Biochemist: The target is a UspA domain-containing protein from an unclassified Nitrospirota bacterium.

Its sequence is MFRTILVPTDFSSCSRKAYDKAAELAVRFDGKIILMTVVDQRILDSAGRLGLGTKRTVEAAALKETKRLFTRFVKALRDRGRIREEAIVFGAPDAEIAKKAREIRADLIVMGSHGKTGPIDYVLFGSTAEKIVRMTPCPVLTVPL

The starting design, a 73-residue minibinder, is FKLKLKKGGPGLEEVMKEISGEMDKVKSLILEKFDDYLSVKVIKPDGESFRMYFPDEKSLKEFLKKTGFVVEV

Structure prediction before any mutation:
């Protein structure tokens, strides 16, 4: 029974379709949605090596931009009343998603199948889903475009 | 690898309709077993598909038991 659904997002159209599917499930099963994004630490480490700032200043800038993108993404969503938490975490996407799923005792993870577009889709959702399912007792549903 | 399924609980059509949209568009289910997880691919008649990953057979069986899910080719 899908009472607690974790929805990772990279703010892409594919992840939007994944959210829409999760919202449909949440309505049907009277569930709640935990929406999260992971700021990939490897990207931040690379920015630091290029001299774009200290670790703290790079992280602060990334958090500010991520909050802006997250707010814009959520504003366009349907059934927002089902969202019980919006989380931004730093780290490796697969590990942080699996960790969050355990912490909230998620019944299901719903995510995009993978991105075929642009650098914003650094997280390979198909490969990430396989890694996540190995790290947690939580089923993963992937949604295509 | 095939799993024997039991009918029961909410109808498979209702659950698959909610997951895939319309149940009349579910053509087939493909179960794949890997070393440490299982994958179920749902294929609709129009070719659209989605996939579920299960960490073990227990979690898959619990899902199927609750939904009345049929996994046969």
């Amino acid at each position: 029974m899908f009472r607690t659904i974790l929805v990772p997002t990279d703010f892409s159209s594919c992840s939007r379709k994944a959210y829409d599917k999760a919202a449909e499930l949440a309505v049907r099963f009277d569930g709640k949605i935990i929406l999260m994004t992971v700021v990939d630490q490897r990207i931040l480490d690379s920015a630091g090596r290029l001299g774009l700032g200290t670790k703290r200043t790079v992280e602060a800038a990334a958090l500010k931009e991520t909050k802006r993108l997250f707010t814009r993404f959520v504003k366009a969503l349907r059934d927002r009343g089902r969202i019980r938490e919006e989380a931004i975490v730093f780290g490796a996407p697969d590990a942080e998603i699996a960790k969050k799923a355990r912490e909230i005792r998620a019944d299901l993870i719903v995510m995009g199948s993978h991105g075929k577009t642009g650098p914003i889709d650094y997280v390979l959702f198909g490969s990430t889903a396989e890694k996540i399912v190995r790290m947690t007792p939580c089923p993963v549903l992937t949604v295509p475009l | 690898f095939k799993l024997k399924l039991k009918k029961g609980g909410p109808g498979l059509e209702e659950v698959m309709k909610e997951i895939s949209g319309e149940m009349d568009k579910v053509k087939s289910l493909i179960l794949e077993k890997f070393d440490d997880y299982l994958s179920v691919k749902v294929i609709k008649p129009d070719g659209e598909s989605f996939r579920m990953y299960f960490p073990d057979e227990k979690s898959l069986k619990e899902f199927l038991k609750k939904t009345g899910f049929v996994v046969e080719v």

What is the site like?

Structural biologist: It includes the target's N-terminal M1 and F2, a helical face from K21 to F29, another around E130 and R134, and a loop leading through P139 into the strand V140 to T142. The structures and outcomes we discuss are all computed, not measured.

Biochemist: Each step modifies the incumbent, the best design so far. What comes of swapping F to W at position 63?

Structural biologist: The modelled interaction is about the same. This enlarges an aromatic side chain in the binder's second helix, but neither version has a reliable placement on the target, so there are no contacts to compare.

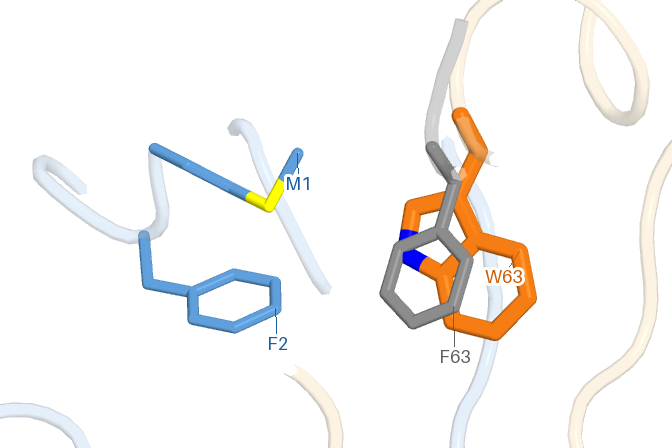
F to W at position 63 near target M1 and F2, with the old side chain gray, the new one orange and target residues blue. Here and below, any dashes link polar atoms that lie close in one sampled model; a bond that most other predictions lack is treated as absent in the text.

Biochemist: And M to F at position 52?

Structural biologist: Again the modelled interaction hardly changes. A rigid ring replaces a flexible hydrophobic chain in the binder's third strand, and the binding mode remains uncertain.

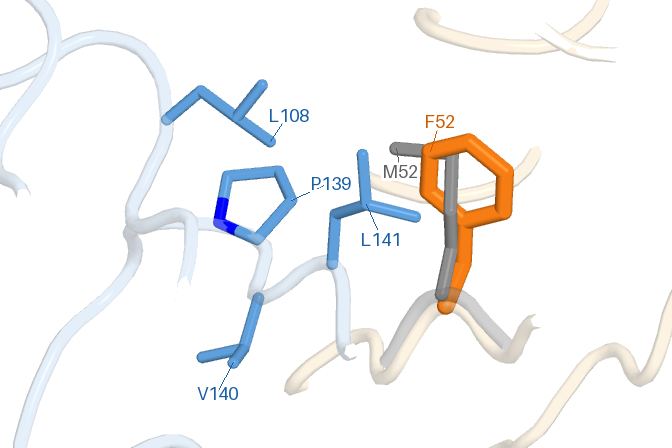
M to F at position 52, with target L108, P139, V140 and L141.

Biochemist: Next door, what about Y to Q at position 53?

Structural biologist: The modelled interaction gets weaker. Glutamine gives up a broad aromatic surface and is generally less favorable in a strand. Either could matter, though without a settled pose that is conjecture.

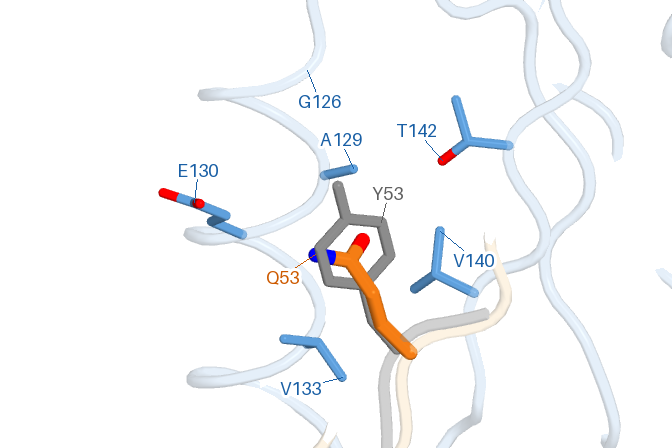
Y to Q at position 53, with target A129, E130, V133, V140 and T142.

Biochemist: And Y to P at position 53?

Structural biologist: That weakens the modelled interaction too. Proline also removes the ring, and it lacks the backbone NH used in strand pairing. The placement is still unreliable, but both swaps suggest that the tyrosine is useful.

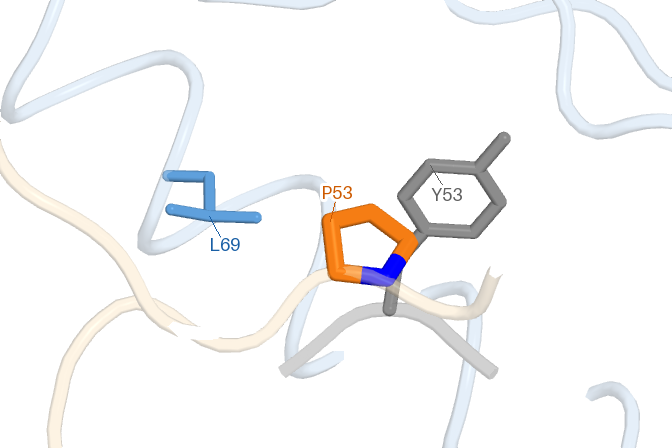
Y to P at position 53, with target L69 and the old binder laid onto the new pose.

Biochemist: Take V to N at position 15, M to K at position 52 and F to L at position 54 together.

Structural biologist: The modelled interaction is weaker. Two hydrophobic binder residues, in the first helix and third strand, turn polar, and a third loses its ring. Lost hydrophobic packing is plausible, but there is no trustworthy pose and no way to single out one swap.

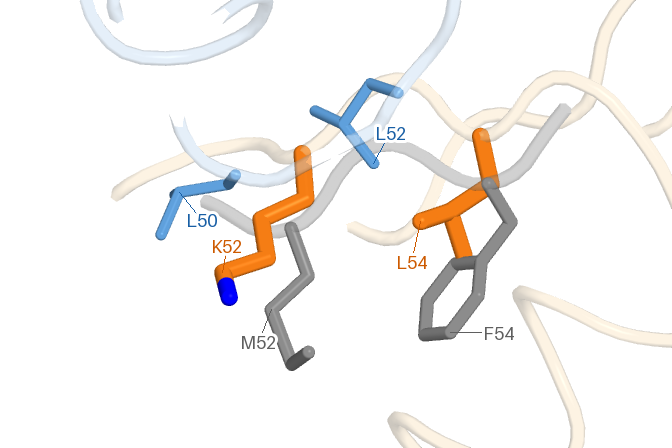
M to K at position 52 and F to L at position 54, with target L50 and L52 and the old binder laid onto the new pose.

Biochemist: What about V to Y at position 15, G to A at position 21 and F to W at position 50?

Structural biologist: They leave the modelled interaction roughly level. Added bulk in the binder's first helix, a loop and the third strand yields no definite binding mode. The starting design remains the incumbent.

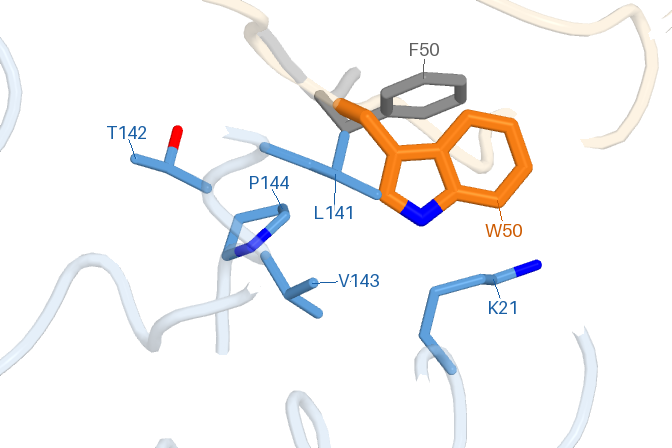
F to W at position 50, with target K21 and L141 to P144.

Biochemist: How does P to K at position 55 fare?

Structural biologist: The modelled interaction gets far stronger, and this becomes the incumbent. The binder now has a credible pose, yet its K55, in the loop after the third strand, only grazes target V133 and R134. Such slight contact doesn't explain the gain. Replacing proline restores a backbone NH and frees the loop, which may help the neighboring strand fit the target.

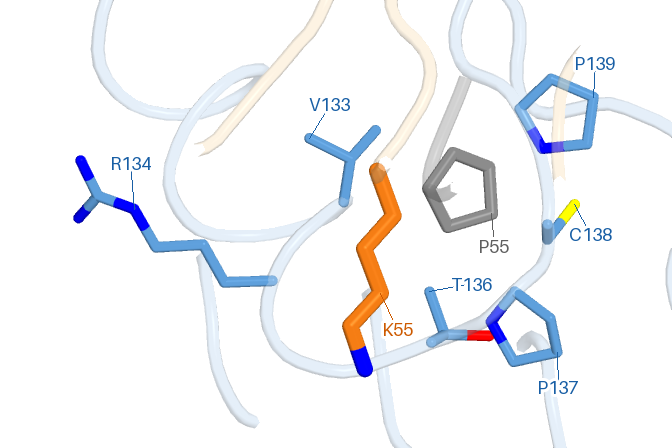
P to K at position 55, with target V133, R134 and T136 to P139.

Biochemist: From there, what about I to V at position 19 with K to P at position 55?

Structural biologist: The modelled interaction weakens, and the pose shifts. Binder I19, in the first helix, rests against target F2 and L25 and makes a backbone hydrogen bond to target K21, whereas the shorter valine holds no lasting contact. The restored proline lies against target V133, P137 and P139, while binder R51 gains a backbone hydrogen bond to target T142 and binder K66 reaches target M1. These additions apparently fail to compensate, and either swap could be responsible.

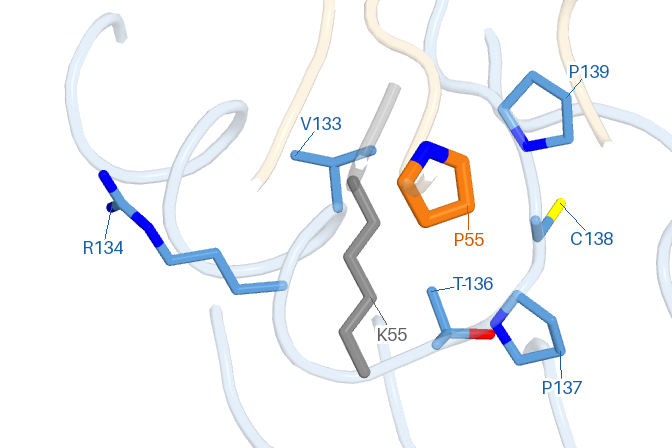
K to P at position 55, with target V133, R134 and T136 to P139.

Biochemist: Next come S to Q at position 59, F to E at position 69 and V to A at position 70.

Structural biologist: The modelled interaction strengthens, and all three are carried forward. None of the old residues has a steady target contact. Now the longer Q59 reaches from the binder's second helix to target P139, and binder A70 sits against target M1 and F29, while binder E69 stays off the interface. Binder F63 and K66 also pick up target M1. A snugger fit of this helix may be the reason, but the credit belongs to the set.

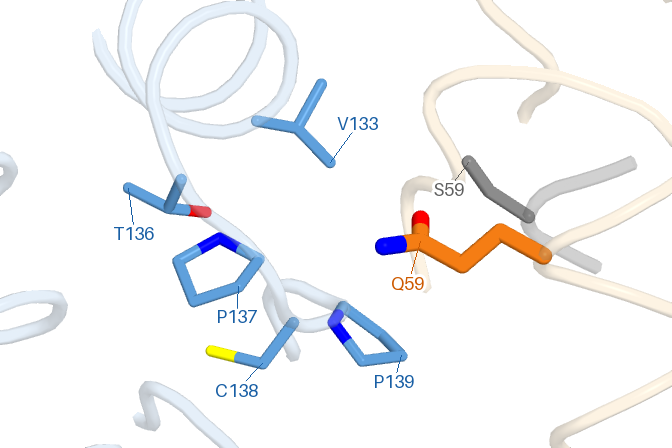
S to Q at position 59, with target V133 and T136 to P139.

Biochemist: What about Y to L at position 37 with M to L at position 52?

Structural biologist: The modelled interaction holds about steady, so the incumbent stays. Binder L37 loses tyrosine's hydrogen bond to target E130 but touches both E130 and R134, and binder L52 covers target L141 as methionine does. Binder F50 gains packing with target K21 and binder K55 with target V133, while binder D36 loses its packing with target R134. The gains and losses may cancel.

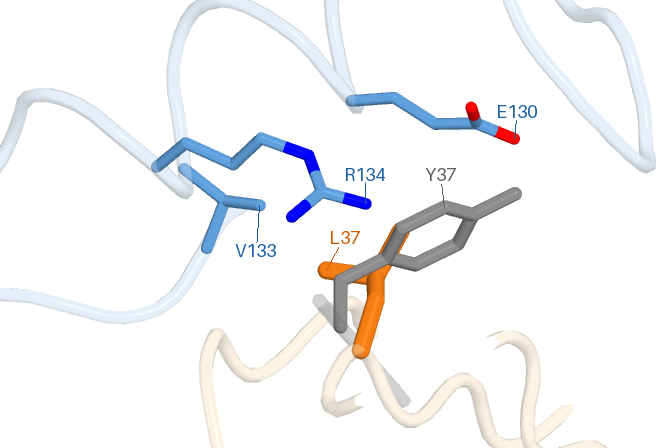
Y to L at position 37, with target E130, V133 and R134.

Biochemist: And G to S at position 21?

Structural biologist: The result is a weaker modelled interaction. The binder's loop glycine brushes target E24 and R28, serine keeps no steady contact, and binder F63 loses target M1. Perhaps the loop needs glycine's backbone freedom in this pose. The earlier alanine says little, coming with other swaps in a design without a settled pose.

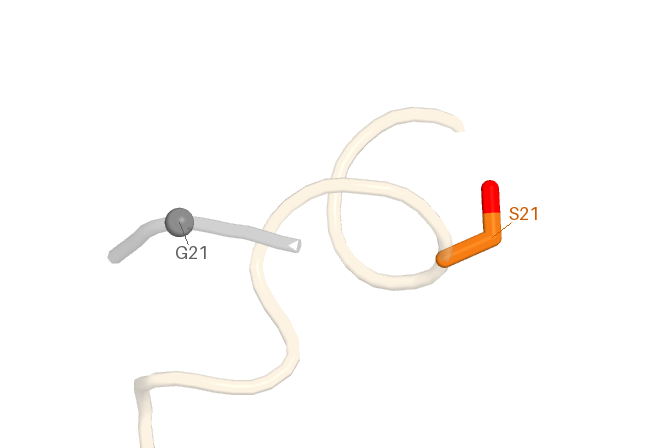
G to S at position 21, with the old binder laid onto the new pose and no target residue close enough to draw.

Biochemist: What does M to L at position 52 do alone?

Structural biologist: It makes little difference to the modelled interaction, and methionine stays. Both side chains lie against target L141, and binder F50 again adds contact with target K21. That hydrophobic spot seems to accept either.

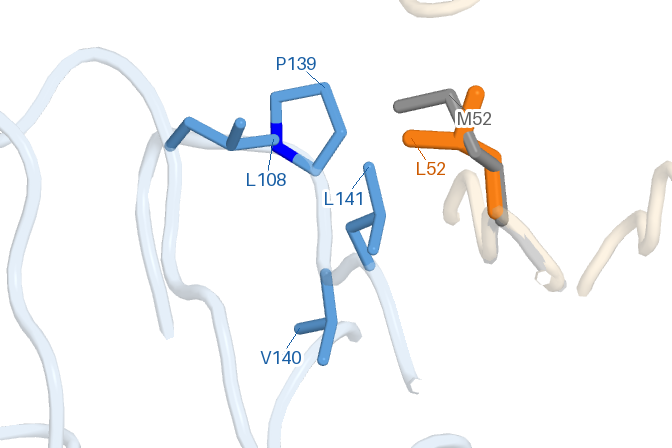
M to L at position 52, with target L108, P139, V140 and L141.

Biochemist: How about Y to W at position 53 with A to F at position 70?

Structural biologist: The pair makes the modelled interaction weaker. Tryptophan keeps tyrosine's packing against target A129, E130, V133, V140 and T142, retains the backbone pairing with V140, and adds a hydrogen bond to T142. Binder M52 also gains target L108. However, binder F70 touches target M1 but no longer F29, and binder F63 loses target M1. Bulk at position 70 may unsettle that patch, though the tryptophan could contribute too.

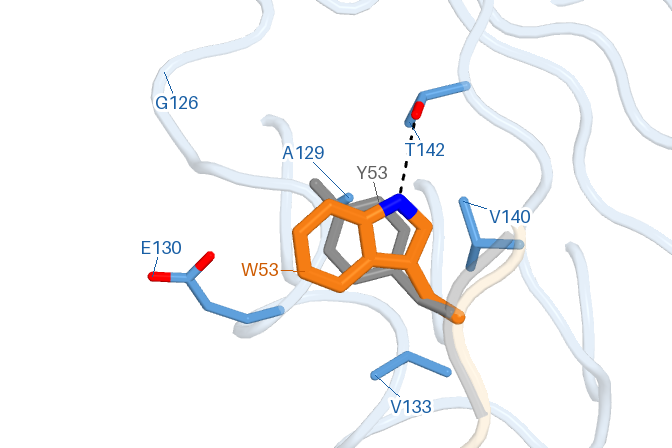
Y to W at position 53, with target A129, E130, V133, V140 and T142.

Biochemist: Consider G to S at position 21, M to L at position 52 and Q to E at position 59.

Structural biologist: The modelled interaction gets weaker. Binder L52 keeps target L141, and binder E59 touches target C138 as well as P139. But serine again loses glycine's light contacts, and the first helix loosens: binder E18 loses its backbone hydrogen bond to target R28, and binder I19 its hold on target F2 and K21. Binder E48 gains a salt bridge to target K21 while approaching the like-charged target E24. Serine is the likeliest cause, given its effect alone.

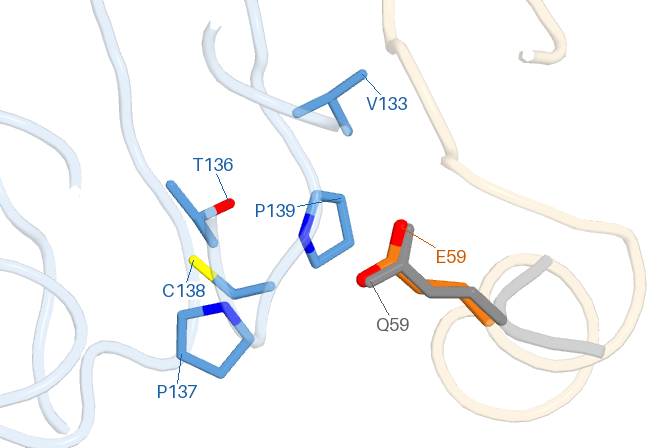
Q to E at position 59, with target V133 and T136 to P139.

Biochemist: What follows from K to M at position 55, F to S at position 63 and V to W at position 71?

Structural biologist: A far weaker modelled interaction. In the incumbent, K55 hydrogen-bonds to the backbone of target T136, whereas methionine, with no side-chain donor, merely skims target V133. Binder F63 nestles among target M1, F2 and P139, but little serine scarcely reaches M1 and P139. Binder V71 leans on target F29, and tryptophan finds no stable contact. New packing by binder I19, F50 and M52 seems unable to offset these losses, whose separate costs are unknown.

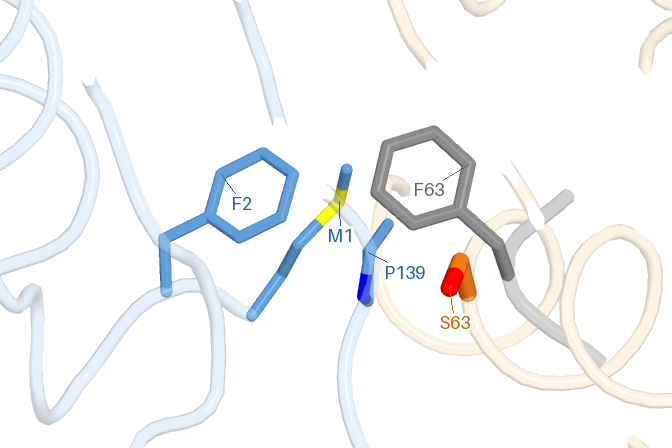
F to S at position 63, with target M1, F2 and P139.

Biochemist: And E to K at position 18 with D to K at position 24?

Structural biologist: The modelled interaction grows stronger, and both swaps are kept. Binder K18 preserves the backbone hydrogen bond to target R28 and adds packing against target F29. Binder position 24, in a loop, has no steady contact either way. Binder F50 gains target K21, and binder T67 gains target F2. Lysine's long hydrocarbon stem may suit the F29 ring, although the overall change in charge could also matter.

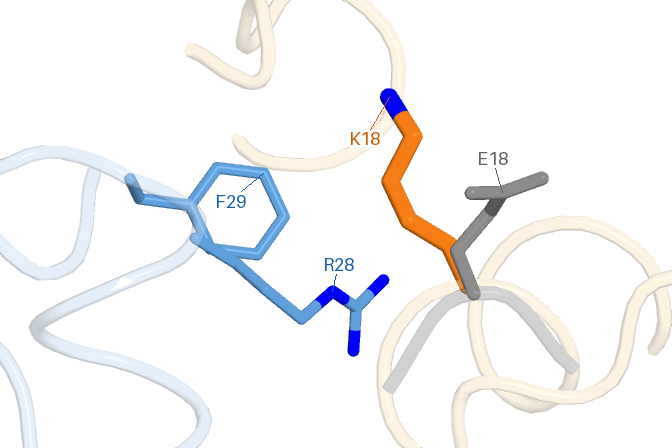
E to K at position 18, with target R28 and F29.

Biochemist: Which design is best overall?

Structural biologist: That one, with a confidently predicted interface and a modelled interaction far stronger than the start's. Its new residues are K18, K24, K55, Q59, E69 and A70.

Its sequence is FKLKLKKGGPGLEEVMKKISGEMKKVKSLILEKFDDYLSVKVIKPDGESFRMYFKDEKQLKEFLKKTGEAVEV

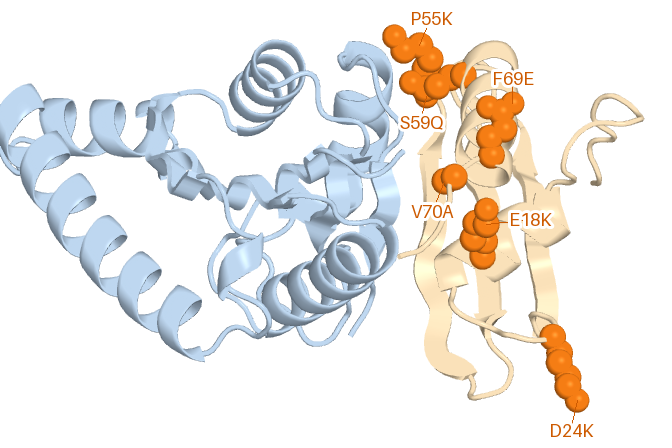
The final complex, with the target pale blue, the binder pale orange and side chains that differ from the start as orange spheres.

Biochemist: So what does this target want from a binder?

Structural biologist: The predictions favor a strand that pairs with the target's own, with binder R51 and Y53 bonding backbone to backbone with target T142 and V140. Along it they favor tyrosine at 53, methionine or leucine at 52 against target L141, and lysine at 55 beside target T136. Binder F50 and F54 extend the hydrophobic face.

Around that strand, the favored design covers target M1, F2 and P139 with binder I19, Q59, F63, K66 and T67, and meets target F29 with binder K18 and a small A70. At the edges, binder D36 and E72 form salt bridges with target R134 and R28, respectively, and binder Y37 hydrogen-bonds to target E130.

In the binder, the predictions argue against proline at 53 or 55, glutamine at 53 and serine at 21. Less certainly, since those swaps come in groups, they also disfavor shrinking I19 or F63 and placing large aromatics at 70 or 71.